The target is an ECF subfamily RNA polymerase sigma-70 factor from Salegentibacter.

Target sequence, possibly a single domain: MTDKDFSKALKEGNRQAYGRLFEKYYQPLCAFIKPYTRDWDTAKEIVQSAFITIWQKRESLDIDTSLKSYLYKTAYNSFLQMQRRKKKQEKLSHRLKEEALRAEIEIDEELQERKIKKLREVIEDLPIRCKQVLKLKQQGYKYREIAEKLELSVKSVESQMRIAYQKIREEFEDDPSFFIIVLQTLPLLDEE

Starting minibinder: SILKKFGFDPKTADADQFGDVMAMYADLLGDEDNGLSDEDKKELKKEFPQLMDEFIEERRKKQ

A model of the two together, with the target as the first chain:
Amino acid sequence: MTDKDFSKALKEGNRQAYGRLFEKYYQPLCAFIKPYTRDWDTAKEIVQSAFITIWQKRESLDIDTSLKSYLYKTAYNSFLQMQRRKKKQEKLSHRLKEEALRAEIEIDEELQERKIKKLREVIEDLPIRCKQVLKLKQQGYKYREIAEKLELSVKSVESQMRIAYQKIREEFEDDPSFFIIVLQTLPLLDEE
Amino acid sequence: SILKKFGFDPKTADADQFGDVMAMYADLLGDEDNGLSDEDKKELKKEFPQLMDEFIEERRKKQ
């Protein structure tokens, strides 16, 4: 069963497809979330919440979007929402407890902010042609449209995207979790 | 348990049966007027994650 078949079936309320989707993706999603939470029980809770959300919002599912990318994005968003709820609950905590919890949250958030800043720097340091192509792609233009706007061949646009993608890979090869997030922020590269 | 009253056994269920139960659970949590008390919903939130884990582990053992 392909991802397109799953997306159609899920949108139509097919409960069997939902169960098979859970069986296929539950463990990979838990492994993906685990580095952010540092324990399996929290990672499992987040992934389970993501599957509940996926079912509840199935009618809004865009069949043309990669289902795999949607699942990973939904799981990551569930993690971010949990982090925001935890920070909100601790807003009224004692001063010393707030400082200790803020330090833990800042360590996690600071690490992510540094990696996002590094990603922006990598993009800004790309050769001019690569940067132009990548930025138009992120705005939702297809390769043919980018080629027309920049007066390039479609093959040249593809080559520039490959160069940009390889440079991003090189900068994040030691961080598989963040590398996966980078891939999901650029899902159009694989589907177009 | 509430899920056993719906006829679910994670040790014998296949993915299709589990999908039915997961869909039912997700719908019950989203519906404010389904007749479940706040205590029933709290118990479901505790019970169902454990059954999800048990279903996955039973499928691994059978592979």
């Amino acid at each position: 069963m392909t991802d397109k078949d799953f997306s159609k079936a899920l949108k139509e309320g097919n409960r069997q497809a939902y169960g098979r989707l859970f069986e296929k993706y539950y463990q990979p999603l838990c492994a993906f979330i685990k580095p952010y939470t540092r324990d399996w029980d929290t990672a499992k809770e987040i992934v389970q919440s993501a599957f509940i959300t996926i079912w509840q919002k199935r009618e809004s599912l865009d069949i043309d979007t990669s289902l795999k990318s949607y699942l990973y994005k939904t799981a990551y968003n569930s993690f971010l929402q949990m982090q925001r709820r935890k920070k909100k609950q601790e807003k009224l905590s004692h001063r010393l407890k707030e400082e200790a919890l803020r330090a833990e949250i800042e360590i996690d958030e600071e690490l992510q902010e540094r990696k996002i800043k590094k990603l922006r720097e990598v993009i800004e340091d790309l050769p001019i042609r690569c940067k132009q192509v990548l930025k138009l792609k992120q705005q939702g233009y297809k390769y043919r449209e980018i080629a027309e706007k920049l007066e390039l061949s479609v093959k040249s646009v593809e080559s520039q995207m490959r160069i940009a993608y390889q440079k991003i890979r090189e900068e994040f090869e030691d961080d598989p979790s963040f590398f996966i997030i980078v891939l999901q922020t650029l899902p159009l590269l694989d589907e177009e | 348990s509430i899920l056993k009253k719906f006829g679910f056994d994670p040790k014998t269920a296949d993915a299709d049966q589990f999908g039915d139960v997961m869909a039912m659970y997700a719908d019950l949590l989203g519906d404010e007027d389904n007749g479940l008390s706040d205590e029933d919903k709290k118990e479901l939130k505790k019970e169902f994650p454990q059954l999800m884990d048990e279903f996955i582990e039973e499928r691994r053992k059978k592979q």

All structures and binding outcomes here are computed, and none is measured.

## Design 1

With Gly19→Trp and Arg60→Ser applied, predicted binding is reduced, and no reliable pose emerges. Binder Gly19, in helix 2, only grazes target Arg15, Tyr18 and Gly19, while Arg60 in helix 3 rests on target Gln27. A bulky indole may not fit, and serine may fall short. The starting design remains the running best.

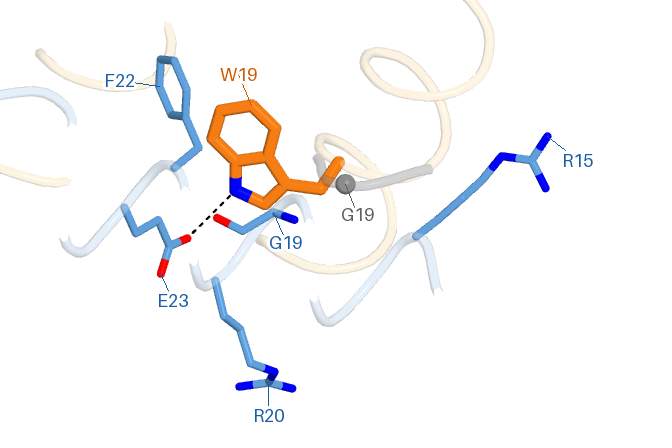
Gly19→Trp near target Arg15, Gly19 and Phe22, with the old side chain gray, the new orange and target residues blue. Dashes in these pictures mark polar contacts in a single prediction; some don't hold up in repeat predictions, and the text doesn't count them.

## Design 2

Asp53→Arg is expected to be detrimental to binding relative to the running best. The helix 3 aspartate hydrogen-bonds to target Tyr26 and forms a salt bridge with Lys44. The variant's placement is uncertain, but losing the negative partner for that lysine is a plausible cause. Asp53 stays.

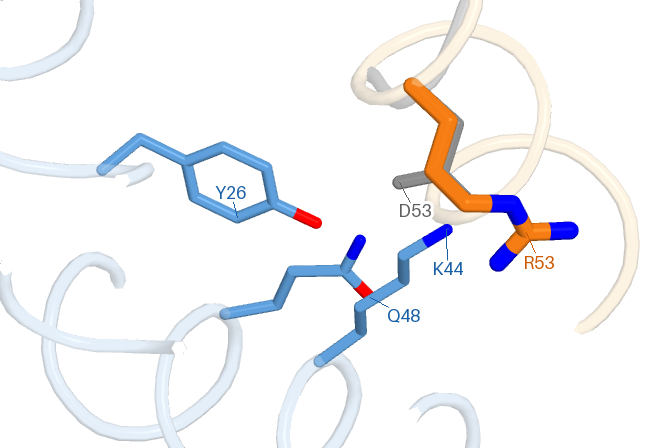
Asp53→Arg laid onto the earlier pose, with target Tyr26, Lys44 and Gln48.

## Design 3

The Asp20→Glu, Arg59→Gly variant is predicted to bind about as strongly as the running best. In helix 2, Glu20 keeps the aspartate's contact with target Arg15 and hydrogen bond to Gln16, and adds a salt bridge to Arg15. In helix 3, Gly59 gives up a salt bridge to target Glu23. Gain and loss may cancel, and neither substitution is kept.

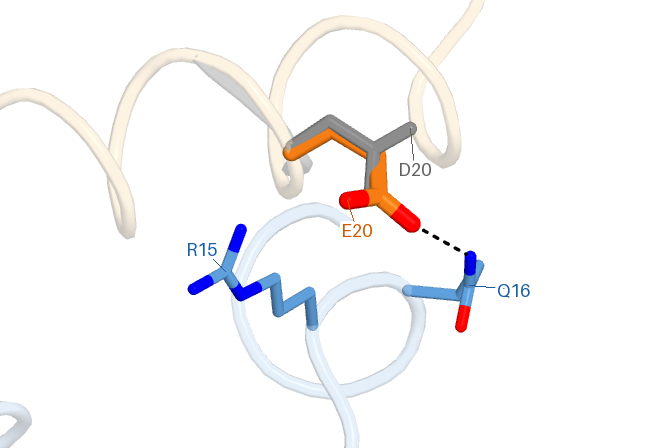
Asp20→Glu beside target Arg15 and Gln16, with the old binder laid onto the new pose.

## Design 4

For Asp20→Gln with Phe48→Met, predicted affinity is higher than for the running best. Gln20 still lies against target Arg15 but loses the hydrogen bond to Gln16. Binder position 48, in helix 3, has no stable target contact before or after. The pose shifts, and these contacts do not explain the gain. This becomes the running best.

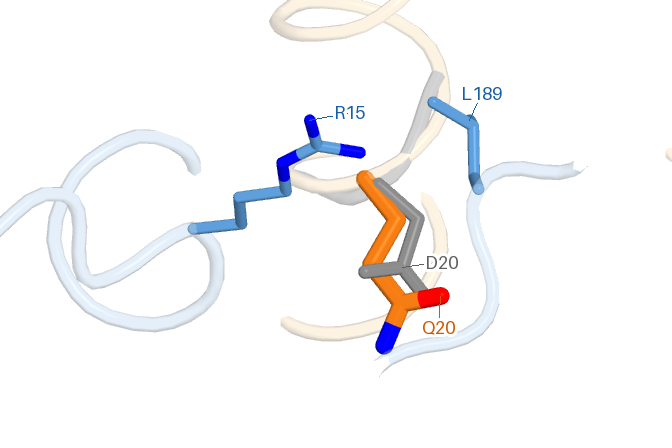
Asp20→Gln with target Arg15 and Leu189, the old binder laid onto the new pose.

## Design 5

With Glu39→Tyr and Met52→Lys applied, modelled binding is much reduced. Both sit in helix 3, where Glu39 makes no lasting target contact and Met52 lies against target Phe22 and Gln48. The variant has no dependable pose. A charge beside the aromatic ring could be costly, though the tyrosine may contribute too. Both are discarded.

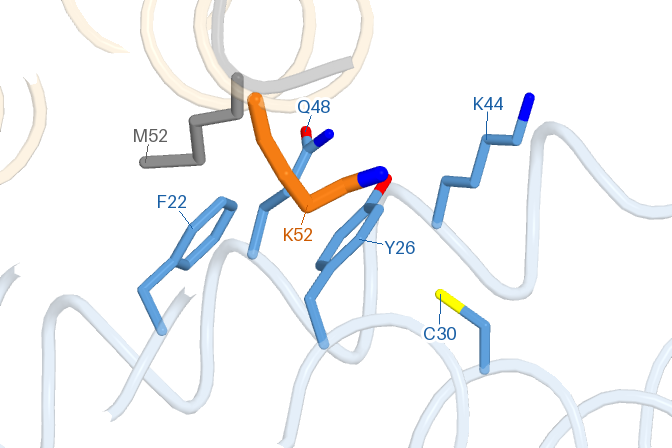
Met52→Lys laid onto the earlier pose, near target Phe22, Lys44 and Gln48.

## Design 6

Asp53→Leu is predicted to be unfavorable for binding compared with the running best, and leaves the pose unresolved. Here Asp53 touches target Lys44 and pairs with its charge, which leucine cannot do. Since neutral and positive replacements both fare worse, the carboxylate appears to matter and is retained.

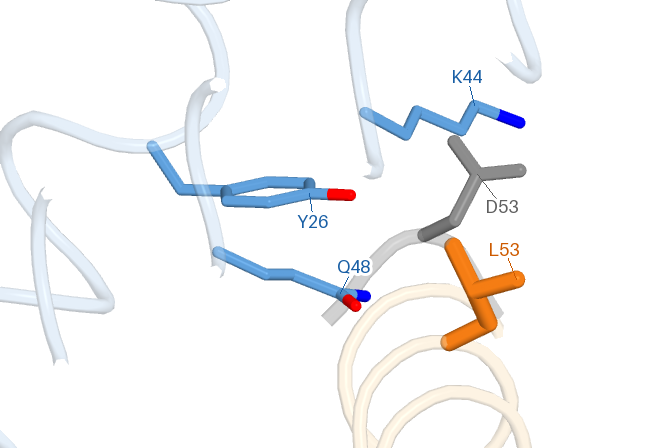
Asp53→Leu near target Tyr26, Lys44 and Gln48.

## Design 7

The Met52→Asp variant is predicted to bind less strongly than the running best. Methionine offers a long, flexible, nonpolar chain to target Phe22 and Gln48. Aspartate is short and costly to strip of water, which may explain why no convincing complex forms. Met52 stays.

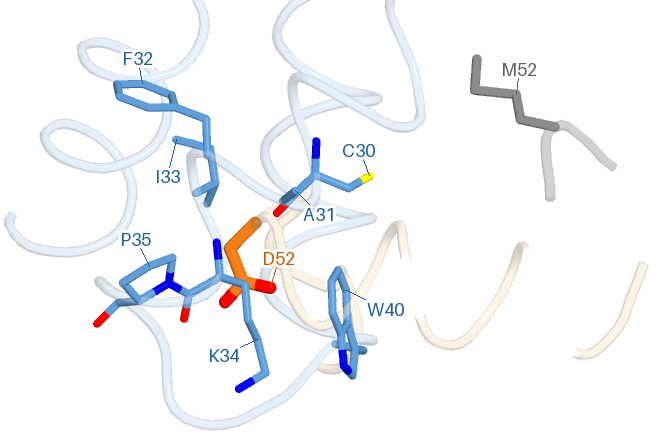
Met52→Asp laid onto the earlier pose, with target Cys30, Phe32, Lys34 and Trp40.

## Design 8

Predicted affinity for Ala15→Gln is lower than for the running best. The small helix 2 alanine sits against target Arg20. The variant cannot be placed reliably, perhaps because glutamine needs more room than this approach allows. Alanine is kept.

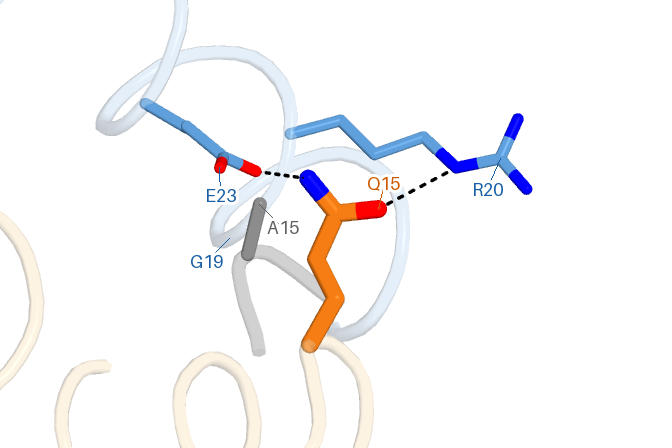
Ala15→Gln near target Gly19, Arg20 and Glu23.

## Design 9

With Asp33→Ser applied, binding is expected to be maintained. Neither side chain at this binder loop position engages the target consistently, so its charge seems to matter little. The running best is unchanged.

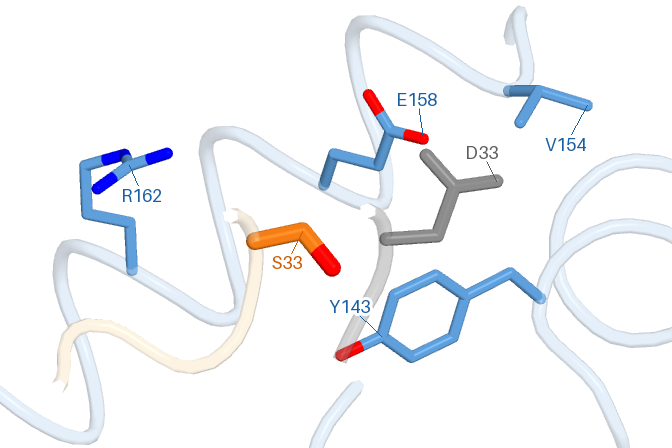
Asp33→Ser with target Tyr143, Val154, Glu158 and Arg162.

## Design 10

Phe6→Pro with Asn34→Val is predicted to be neutral for binding relative to the running best. Position 6 in helix 1 and position 34 in a loop lack steady target contacts in both designs. That may be why even a helix-disrupting proline is tolerated. Neither is carried forward.

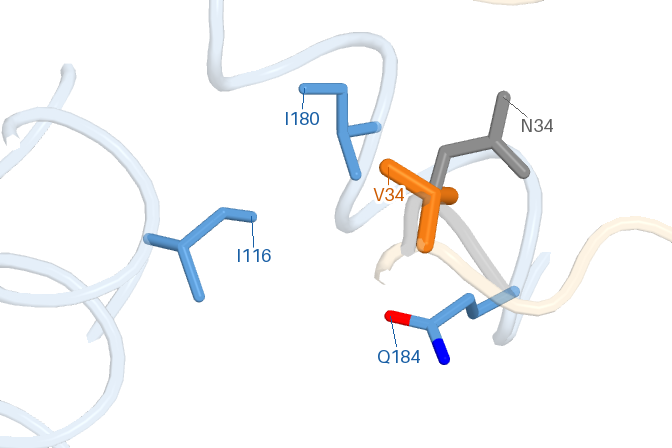
Asn34→Val with target Ile116, Ile180 and Gln184, the old binder laid onto the new pose.

## Design 11

The Gln20→Glu, Met22→Leu variant is expected to bind much more strongly than the running best. Glu20 keeps the contact with target Arg15 and adds a salt bridge to it and a hydrogen bond to Gln16. Leu22, also in helix 2, meets target Tyr18 and Phe22 as methionine does. Charge pairing and a less flexible hydrophobic side chain may both help, but their shares are unknown. This becomes the running best.

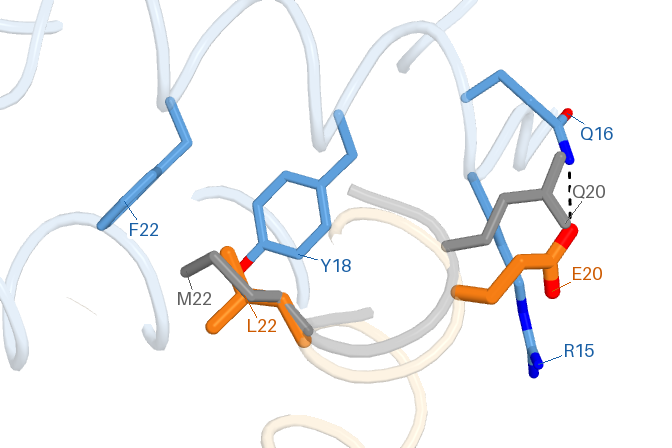
Gln20→Glu and Met22→Leu with target Arg15, Gln16, Tyr18 and Phe22, the old binder laid onto the new pose.

## Design 12

For Ala15→Asp with Asp16→Arg, predicted affinity is far below the running best, with no trustworthy pose. In helix 2, Ala15 touches target Arg20 and Glu23, while Asp16 touches Gln16 and forms a salt bridge with Arg20. Aspartate may crowd the alanine's site, and the new arginine may repel Arg20. Both are dropped.

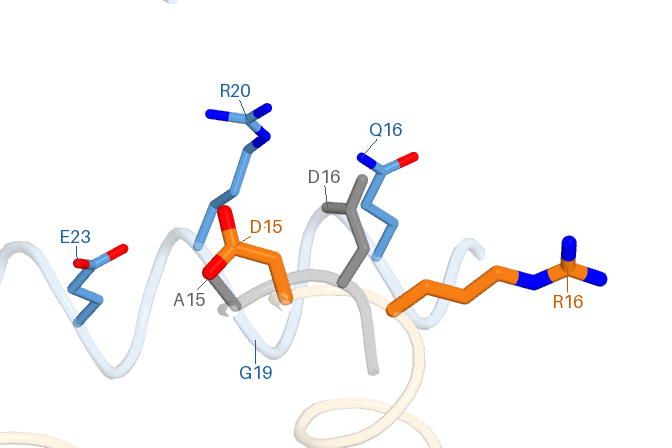
Ala15→Asp and Asp16→Arg near target Gln16, Arg20 and Glu23.

## Design 13

With Phe18→Tyr and Arg59→Asn applied, computed binding is much weaker, and the pose becomes uncertain. Binder Phe18 in helix 2 lies against target Phe22, where an added hydroxyl may fit poorly. Asparagine cannot replace Arg59's salt bridge to target Glu23, although design 3 loses that bridge without a net penalty. The cause stays open, and neither is kept.

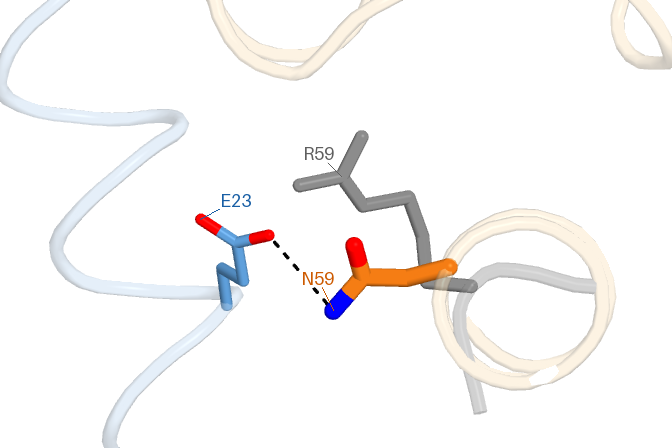
Arg59→Asn beside target Glu23.

## Design 14

Asp27→Gly is expected to be beneficial for binding relative to the running best. The helix 2 aspartate forms a salt bridge with target Arg15 and a hydrogen bond to Trp55, whereas glycine merely brushes Trp55. Elsewhere, binder Ala23 gains a backbone hydrogen bond to Trp55, and binder loop residue Glu32 gains a salt bridge to target Arg58. Removing the side chain may let the helix seat better. This becomes the running best.

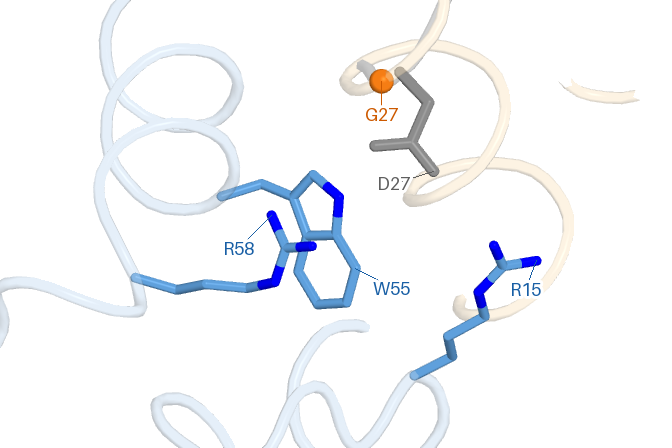
Asp27→Gly near target Arg15, Trp55 and Arg58.

## Design 15

The Asp16→Glu, Ala23→Gln variant is predicted to bind far less strongly than the running best, and has no settled pose. Glutamate keeps the charge that pairs with target Arg20 but lengthens the side chain. Ala23 nestles among target Arg15, Tyr18 and Trp55, where glutamine may be too large. Either could be responsible, and both are rejected.

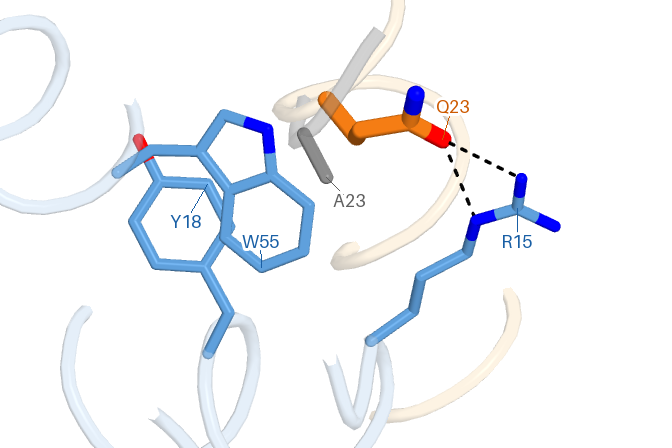
Ala23→Gln among target Arg15, Tyr18 and Trp55.

## Design 16

Predicted affinity for Ala26→Gln with Met52→Ile is far lower than for the running best, without a credible pose. Ala26 in helix 2 fits against target Tyr18, Ile52 and Trp55, with a backbone hydrogen bond to Gln56. Glutamine may overfill that space, and branched isoleucine may not match methionine's reach toward target Phe22 and Gln48. Neither is adopted.

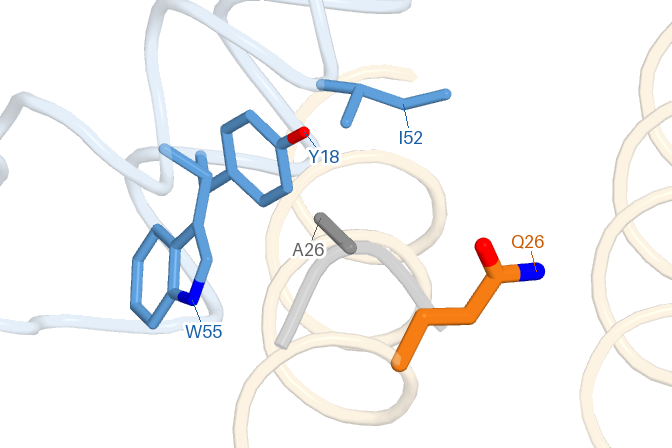
Ala26→Gln laid onto the earlier pose, with target Tyr18, Ile52 and Trp55.

## What the predictions favor

Design 14 is the best overall, carrying Asp20→Glu, Met22→Leu, Asp27→Gly and Phe48→Met. It has a confidently modelled interface and is predicted to bind far better than the start.

Final sequence: SILKKFGFDPKTADADQFGEVLAMYAGLLGDEDNGLSDEDKKELKKEMPQLMDEFIEERRKKQ

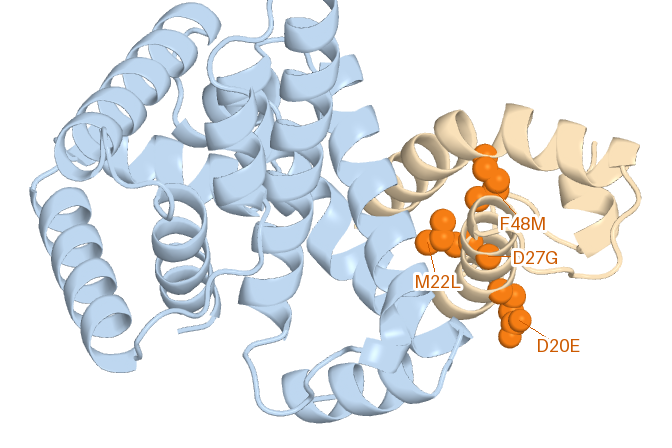
The final complex, with the target pale blue, the binder pale orange and side chains that differ from the start as orange spheres.

The predictions favor a nonpolar core across binder helices 2 and 3. Phe18, Leu22, Met52, Phe55 and Ile56 cover target Phe22, while Tyr25 and Leu29 meet target Ile52. Close approaches seem to need small residues: binder Ala15 by target Arg20, Gly19 by Tyr18, and Ala23, Ala26 and Gly27 along Trp55.

Around this core, the favored design matches charges. Binder Asp16, Glu20, Glu32, Asp53 and Glu57 pair with target Arg20, Arg15, Arg58, Lys44 and Lys142, respectively, and binder Arg59 and Arg60 pair with target Glu23 and Glu145. A salt bridge is not always worth keeping, as Asp27→Gly shows.

The predictions disfavor enlarging the small residues, putting a charge at binder position 52 and removing the acid at 53. This evidence is clearest at positions 15, 52 and 53, where single substitutions isolate the effect.